The target was a MarR-type helix-turn-helix (HTH) domain protein from Microbacteriaceae, a member of a family of bacterial DNA-binding regulators.

Target sequence: MPHDPATTALAGELRIAVARLGRRLRQEKGRHELSDAQLSVLALLEREGPRTLGELAEVERVRPPSMSRTVACLVDDGLAERLGDPADGRVVRLRPTEAGSALVHEVRRSRDAWLVAGLRELSPAQQSLLRDAVALLREVAER

The starting design was a 76-residue minibinder: DDDEDLLFSALFAFMTGDEELLEAALDELIRRLGLGDPDEYRDRARDLFHRYHRTGDESDADRMYEFLEDMLRRAQ

Modelled complex:
């Protein structure tokens, strides 16, 4: 038996705490009004480089109309741009614009600032405990 | 796959108002799928495109997607 009642209780509490923290971070979007889907795609492009619509849809696990609309909105807002595919100009490949990249970084800064403010309310010992916990959470997520 | 990439391109072009890209992607889909009566497909796509951009009715984007999916099904 790989777990016991104490482990099961911890898993439930962890799931709830992580969900709540994630929700609060998503509320920290800075000055922009992008949807979560739009921001996710833009952040993916910024992190990973140019992608086709099909590649984006696969990673984000959304159906073609949803992905096409999300990207169309980003392009209309000047946050992403179509890149010509060297092999076939009919294939749509996307990259972030300078404005799109700046927006992703602004969101990251806003979320980090919110976290820093919250962490300052904790004692040094509590911060040290969280540092150890982050290392463990990364290990669990990567298995 | 190339057919799915062209479907995505056609739908993106449809939504962004890029009629030239829409026609290019559609023409290549018609060619690759061996579909007869290319003008019928072109005319229907053009009618949907102009209606969508005239009215802003988002259900026309769903109809365009269904139209593209039907094209792929006919080739099977």

The site on the target comprised a helix start (T52 to E55), a helical face running from P64 to D76, the strand residue R82, and a loop from D88 to V92. The binder met it mainly with helix 1, flanked by helices 2 and 4. All structures and outcomes here were computed, and none was measured in a laboratory. A script chose the edits, always in the binder, and each trial was compared with the best design so far, called the working design.

## Trial 1: S9→W

The binder's S9, in helix 1, hydrogen-bonded to the backbone of the target's R90 and V92. In the presence of S9→W, predicted binding appeared greatly diminished, and no reliable bound arrangement emerged. Serine's small hydroxyl can approach a backbone closely, whereas tryptophan probably both lost those bonds and crowded the loop. The edit was dropped.

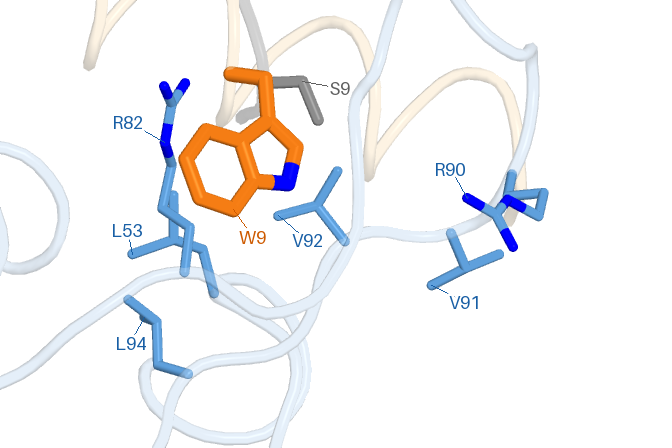
S9→W beside the target's R90, V91 and V92, with the old side chain gray, the new one orange and target residues blue. The close-ups each come from a single predicted structure, whose polar contacts are dashed; a bond that most other predictions lack is treated as absent in the text.

## Trial 2: M15→F

The binder's M15, farther along helix 1, lay against the target's S68 and R69. The model suggested that M15→F left affinity much higher than before. Phenylalanine kept the same partners, so its flat, rigid, nonpolar ring may simply have covered them better than flexible methionine. Elsewhere, the binder's F8 backbone gained a hydrogen bond to the target's S68, while the binder's L11 lost touch with that serine. This variant became the working design.

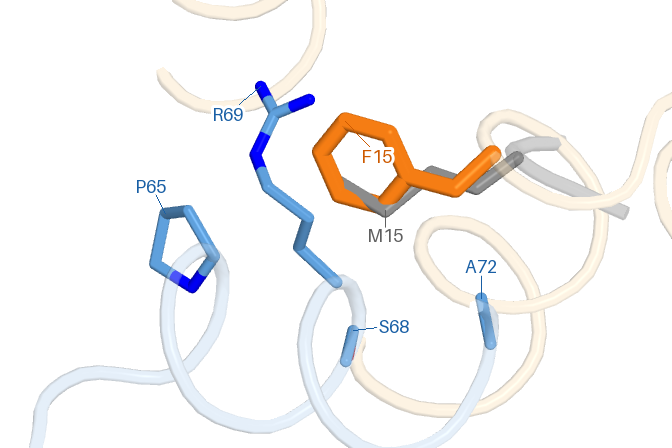
M15→F with the target's P65, S68, R69 and A72.

## Trial 3: D2→I

The binder's D2, near the start of helix 1, had no lasting contact with the target. D2→I was likely a wash for predicted binding. Isoleucine only grazed the target's V91, presumably burying too little surface to matter, and the working design stayed as it was.

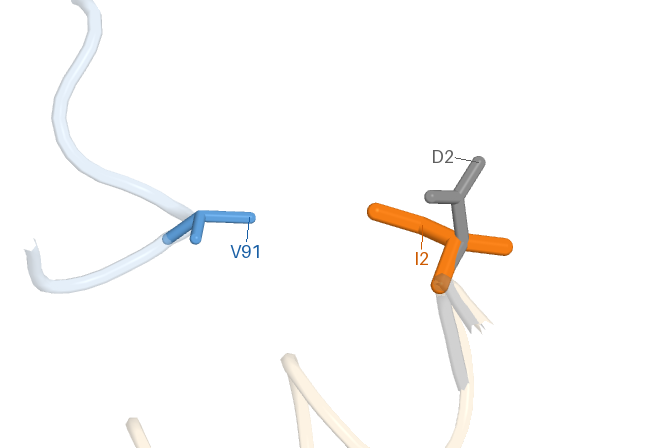
D2→I near the target's V91.

## Trial 4: D2→I + D5→E + F8→L

In the binder's helix 1, D2 had no regular partner, D5 only brushed the target's T52, G54, R90 and V91, and F8 rested on its L53, G54, A57 and P64. Predicted binding after D2→I + D5→E + F8→L was better than that of the working design.

E5 hydrogen-bonded to the target's T52 and G54 backbone and leaned on T52 and V91. Glutamate's extra carbon plausibly brought its carboxylate within reach of the helix start, where exposed backbone NH groups welcome negative charge. L8 kept the target's L53 and P64 and the backbone bond to S68, while I2 remained peripheral. D2→I had done little alone, but the other edits could not be separated. All three were carried forward.

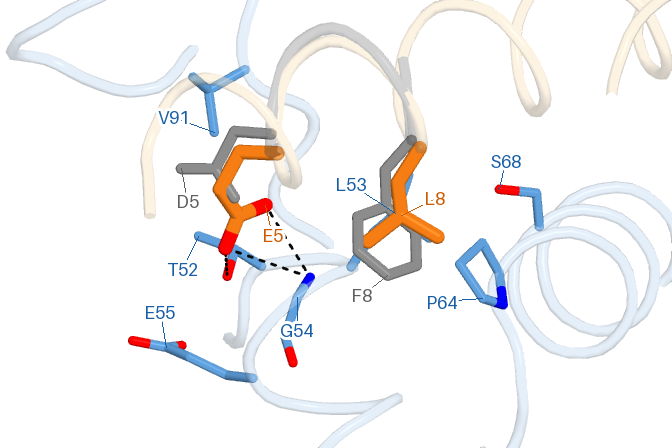
F8→L and D5→E with the target's T52, L53, G54, P64 and V91.

## Trial 5: F12→W + F15→H + D18→R

The binder's F12 sat in a hydrophobic pocket formed by the target's L53, V71, A72, V75 and V92. F15 covered the target's S68 and R69, and D18, in a binder loop, skimmed its R82. With F12→W + F15→H + D18→R, the binder was predicted to grip the target worse.

W12 additionally reached the target's R82, H15 added P65 and a hydrogen bond to S68, and R18 found no partner. However, the binder's L7 and T16 lost their contacts. The larger ring may have displaced helix 1, or histidine may have been too polar. The set was discarded.

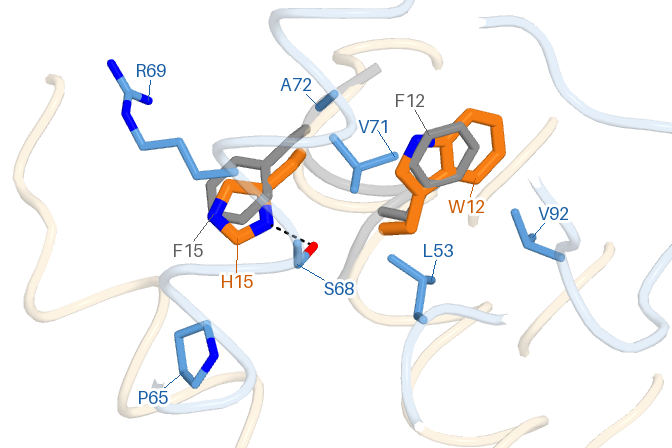
F12→W and F15→H with the target's L53, S68, R69, V71, A72 and V92.

## Trial 6: L8→F + T16→L + A24→I

The binder's L8 touched the target's L53 and P64, T16 touched its A72, and A24, in helix 2, touched its R90. In the presence of L8→F + T16→L + A24→I, predicted binding appeared unaffected. F8 regained the target's G54 and A57, L16 shifted to V75 and D76, and I24 made only glancing contact with R90. Small gains and losses may have cancelled, and nothing was kept.

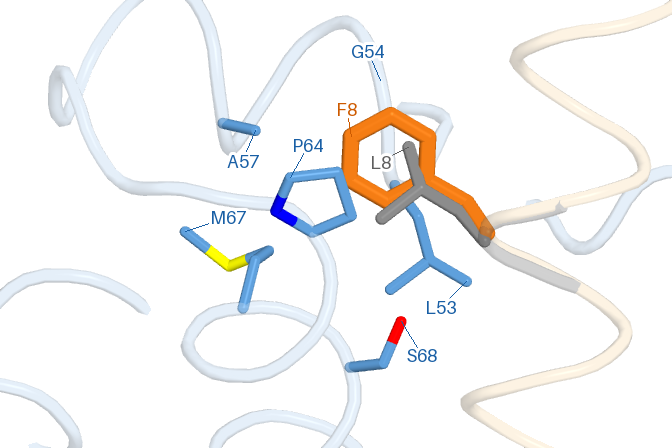
L8→F with the target's L53, G54, A57 and P64.

## Trial 7: L21→F

The binder's L21, in helix 2, lay against the target's R82 and R90. The model suggested that L21→F left affinity about where it was. The ring also reached the target's V92, while the binder's L7 slipped off the target's P64. Either hydrophobic side chain apparently suited these flexible arginines, and leucine stayed.

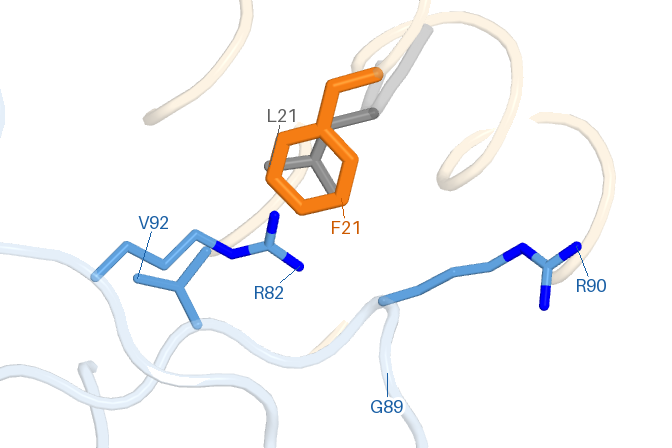
L21→F with the target's R82, G89, R90 and V92.

## Trial 8: L8→F + A25→V + R32→E

The binder's L8 rested on the target's L53 and P64. In helix 2, A25 grazed the target's R90 and R32 had no lasting contact. L8→F + A25→V + R32→E was likely neutral for predicted binding. F8 again spread onto the target's G54 and A57, and E32 stayed clear of the interface. V25 met the target's R90 as the binder's L21 lost it, perhaps an even trade. The edits were not adopted.

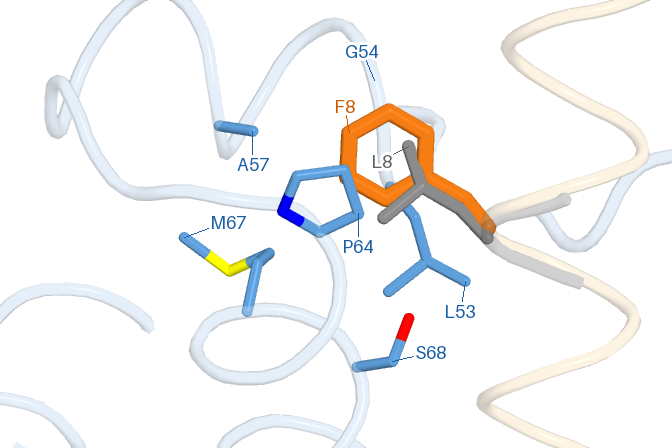
L8→F against the target's L53, G54, A57 and P64.

## Trial 9: A24→D

The binder's A24 sat against the target's R90. Predicted binding after A24→D was on par with that of the working design. Aspartate touched the same arginine without forming a salt bridge, possibly because the binder's E28 already paired with it. Opposite charges placed near each other did not guarantee a gain, and alanine remained.

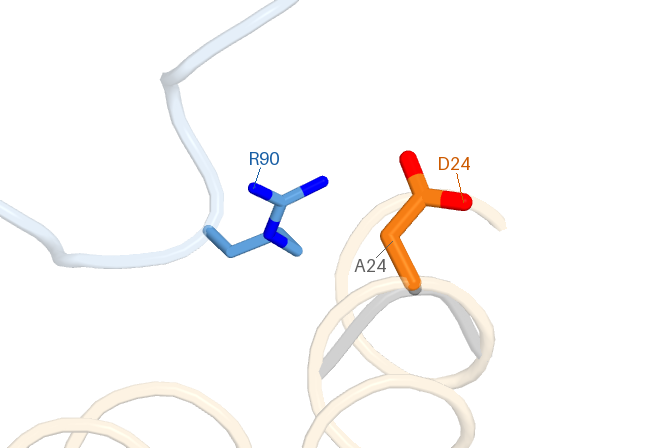
A24→D beside the target's R90.

## Trial 10: L6→M + L8→F + A25→V

The binder's L6 leaned on the target's R90, A25 brushed it, and L8 met the target's L53 and P64. With L6→M + L8→F + A25→V, the binder was expected to grip about the same. M6 and V25 both touched the target's R90, F8 broadened its footprint, and the binder's Y52 and Y65 gained hydrogen bonds to the target's R69 and R63, respectively. Nothing was retained.

Phenylalanine had now returned to position 8 in three neutral trials. This hinted, without proving it, that D5→E mattered more than F8→L in trial 4.

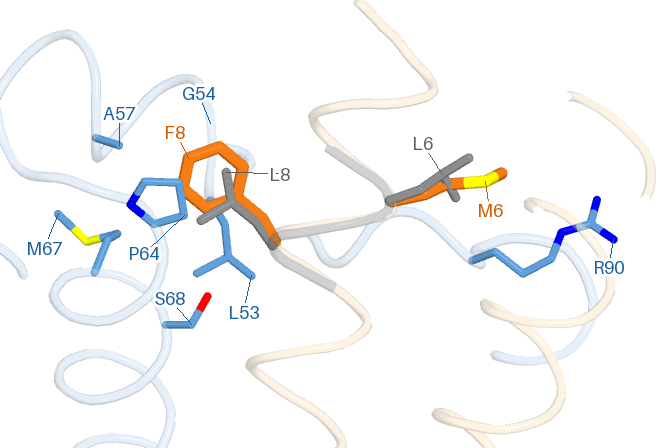
L8→F and L6→M with the target's L53, A57, P64 and R90.

## Trial 11: E5→N + F15→L + Y65→R

The binder's E5 bonded to the target's T52 and G54, F15 covered its S68 and R69, and Y65, in helix 4, lay across its P64 and P65. In the presence of E5→N + F15→L + Y65→R, predicted binding appeared diminished.

N5 preserved the hydrogen bonds but lacked the charge, L15 traded the target's S68 for A72, and R65 retained only P65. The binder's L7 and L11 also left the target's P64. Prolines pair well with aromatic and other nonpolar groups, so uncovering P64 may have contributed. The variant was set aside.

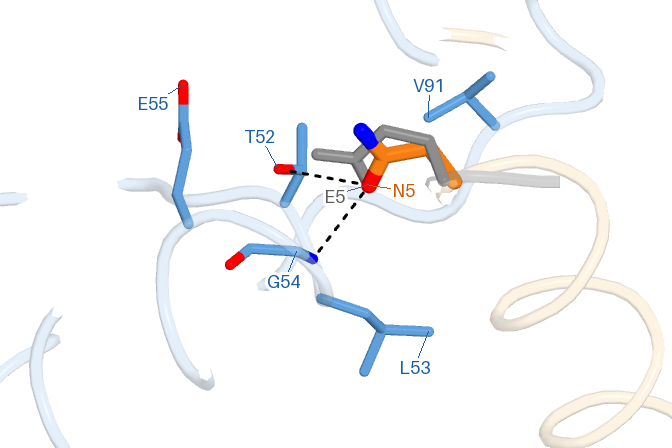
E5→N with the target's T52, G54 and V91.

## Trial 12: S9→D + E58→I + A61→L

The binder's S9 bonded to the target's loop backbone. In helix 4, E58 formed a salt bridge with the target's R69, which A61 only skimmed. The model suggested that S9→D + E58→I + A61→L left affinity far lower than before, and it could not place the binder reliably. Aspartate cannot normally donate a hydrogen bond as serine does, and isoleucine cannot form a salt bridge, so either loss could have been responsible. The edits were dropped.

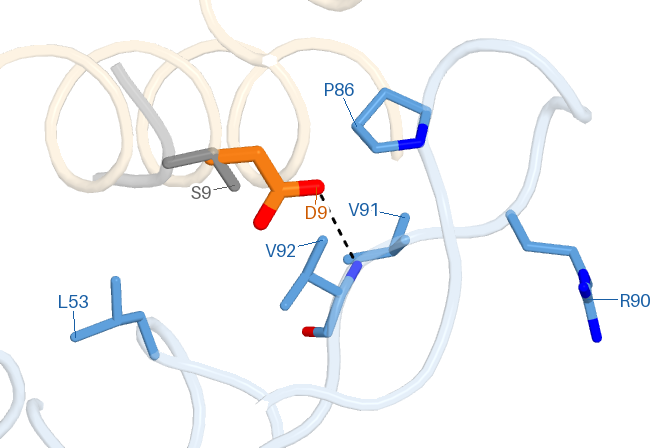
S9→D near the target's R90, V91 and V92.

## Trial 13: E5→V + L11→Y + E58→D

The binder's E5 bonded to the target's T52 and G54, L11 touched its P64, and E58 paired with its R69. E5→V + L11→Y + E58→D was likely a major setback for predicted binding, with no trustworthy complex to inspect. Valine's side chain offers no hydrogen bonds, tyrosine adds bulk, and aspartate may have fallen short of the arginine. The working design was unchanged.

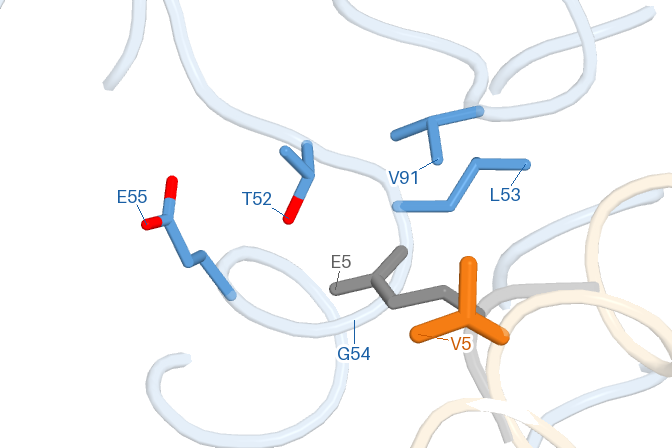
E5→V near the target's T52, G54 and V91.

## Trial 14: F12→L + F15→M + Y65→F

The binder's F12 filled the target's hydrophobic pocket, F15 covered its S68 and R69, and Y65 spanned its P64 and P65. Predicted binding after F12→L + F15→M + Y65→F was far worse than that of the working design.

L12 gained the target's R82 but lost V75 and V92, suggesting an underfilled pocket. M15 added the target's A72, and F65 lost P64. Reversing trial 2 probably explained part of the decline, though the other edits may have added to it. None was kept.

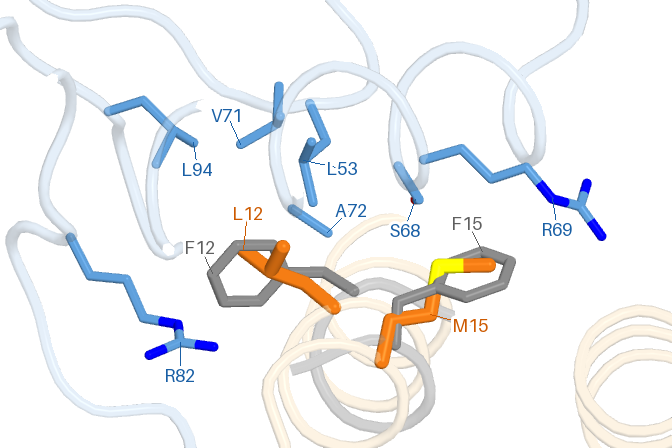
F12→L and F15→M with the target's L53, S68, R69, V71, A72 and R82.

## Trial 15: L11→P + F15→Y + Y65→R

The binder's L11 touched the target's P64, F15 its S68 and R69, and Y65 both P64 and P65. With L11→P + F15→Y + Y65→R, the modelled grip was worse. P11 met the target's S68 instead, Y15 added A72, and R65 held only P65. The binder's L7 also left the target's P64. Proline may have distorted helix 1, and the exposure of P64 echoed trial 11, so tyrosine could not be judged alone. The set was discarded.

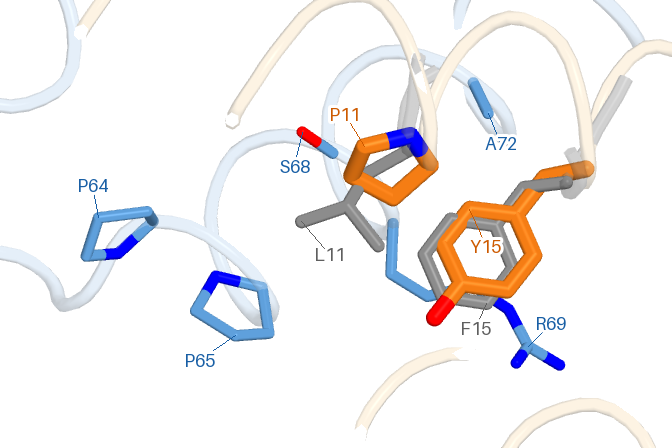
F15→Y and L11→P with the target's P64, P65, S68, R69 and A72.

## Trial 16: I2→F + E4→R + F12→K

The binder's I2 grazed the target's D88 and V91, E4 grazed its P64, and F12 occupied the pocket. In the presence of I2→F + E4→R + F12→K, predicted binding appeared sharply diminished, and the binder's placement became uncertain. Lysine was the likeliest cause, since burying a charge among leucine and valines is costly, but it was not tested alone. These edits were dropped.

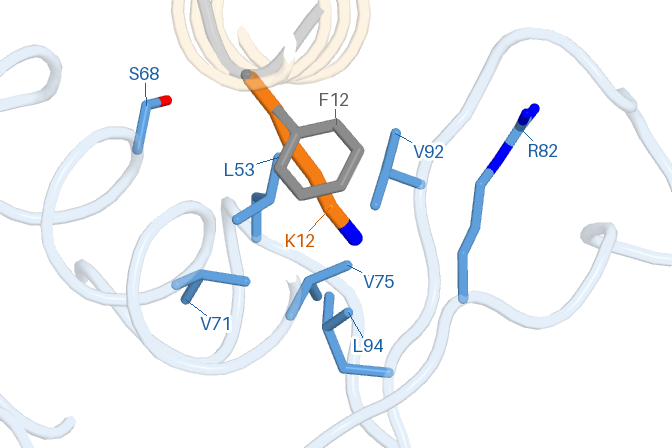
F12→K, laid onto the earlier design's pose, with the target's L53, V71, V75 and V92.

## Trial 17: S9→I + L11→Y + L21→G

The binder's S9 bonded to the backbone of the target's R90 and V92, L11 touched its P64, and L21 lay on its R82 and R90. The model suggested that S9→I + L11→Y + L21→G left affinity lower than before.

I9 rested on the target's V91 and V92 without hydrogen bonding, Y11 moved to P65 and S68, and G21 lost contact. The binder's E5 also lost the target's T52 and V91. Nonpolar contact perhaps replaced serine's bonds poorly, although a complex still formed in the model. The variant was set aside.

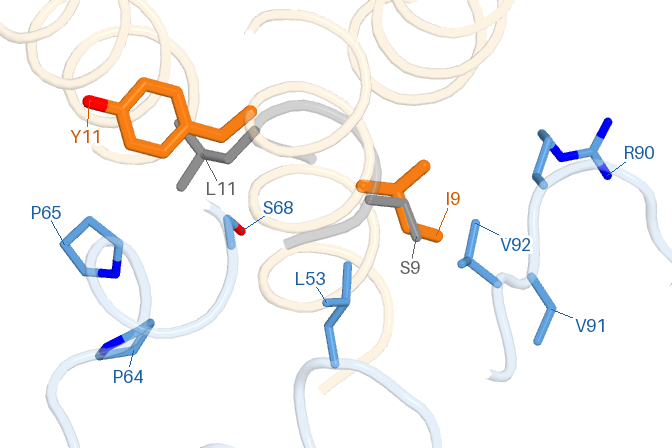
S9→I and L11→Y with the target's P64, P65, S68, R90, V91 and V92.

## Trial 18: E5→A + L11→R + E58→D

The binder's E5 bonded to the target's T52 and G54, L11 met its P64, and E58 paired with its R69. E5→A + L11→R + E58→D was likely a severe setback for predicted binding, yielding no dependable bound structure. As in trial 13, position 5 lost its polar group, position 11 its leucine and position 58 some reach, so the blame could not be divided. Nothing was carried forward.

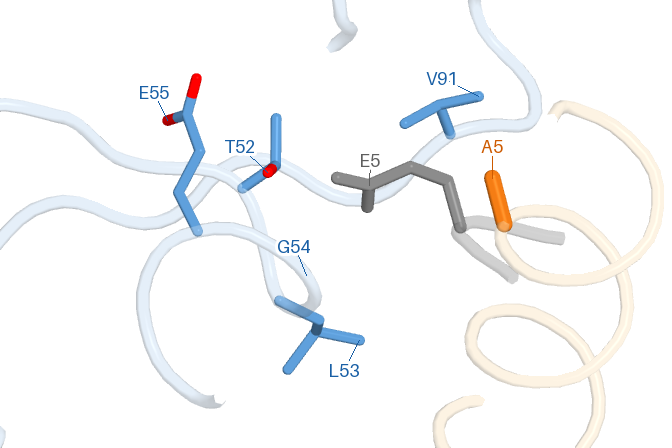
E5→A near the target's T52, G54 and V91.

## The final design

The best design overall came from trial 4 and carried D2→I + D5→E + F8→L + M15→F. Its interface was modelled with confidence, and its predicted binding was far better than at the start.

Final sequence: DIDEELLLSALFAFFTGDEELLEAALDELIRRLGLGDPDEYRDRARDLFHRYHRTGDESDADRMYEFLEDMLRRAQ

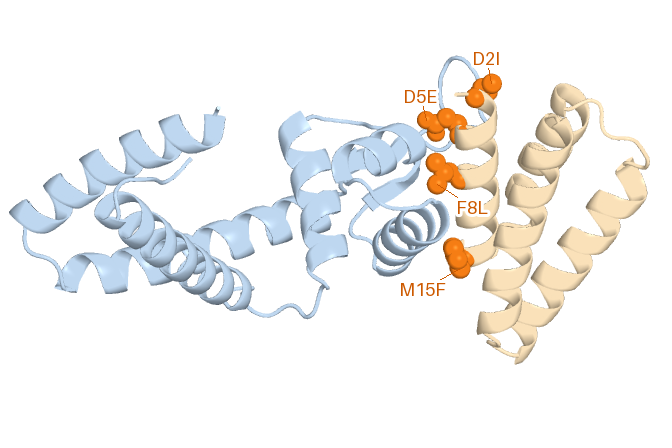
The whole final complex, with the target pale blue, the binder pale orange and side chains that differ from the start as orange spheres.

## What the target wanted

The predictions favored a binder whose helix 1 combined nonpolar packing with well-placed hydrogen bonds. The clearest evidence supported phenylalanine at binder position 15, over the target's S68 and R69, and small, hydrogen-bonding serine at 9, against the target's loop backbone. Combined edits pointed to phenylalanine at 12, in the pocket between the target's L53, V71, A72, V75 and V92, and glutamate at 5, by its T52 and G54.

Around that core, the favored design covered the target's P64 with binder residues L7, L8, L11 and Y65. It paired the binder's E58 with the target's R69, and E28, never varied, with R90. Binder positions 8 and 21 tolerated leucine or phenylalanine, while extra hydrophobic bulk at the rim and an added acid at 24 brought no predicted gain.

The predictions argued against bulk at binder position 9 and methionine at 15. Less certainly, since these changes came only in groups, they disfavored charge or a different size at 12, a nonpolar residue at 5, replacing L11 or Y65, and shortening or removing the acid at 58.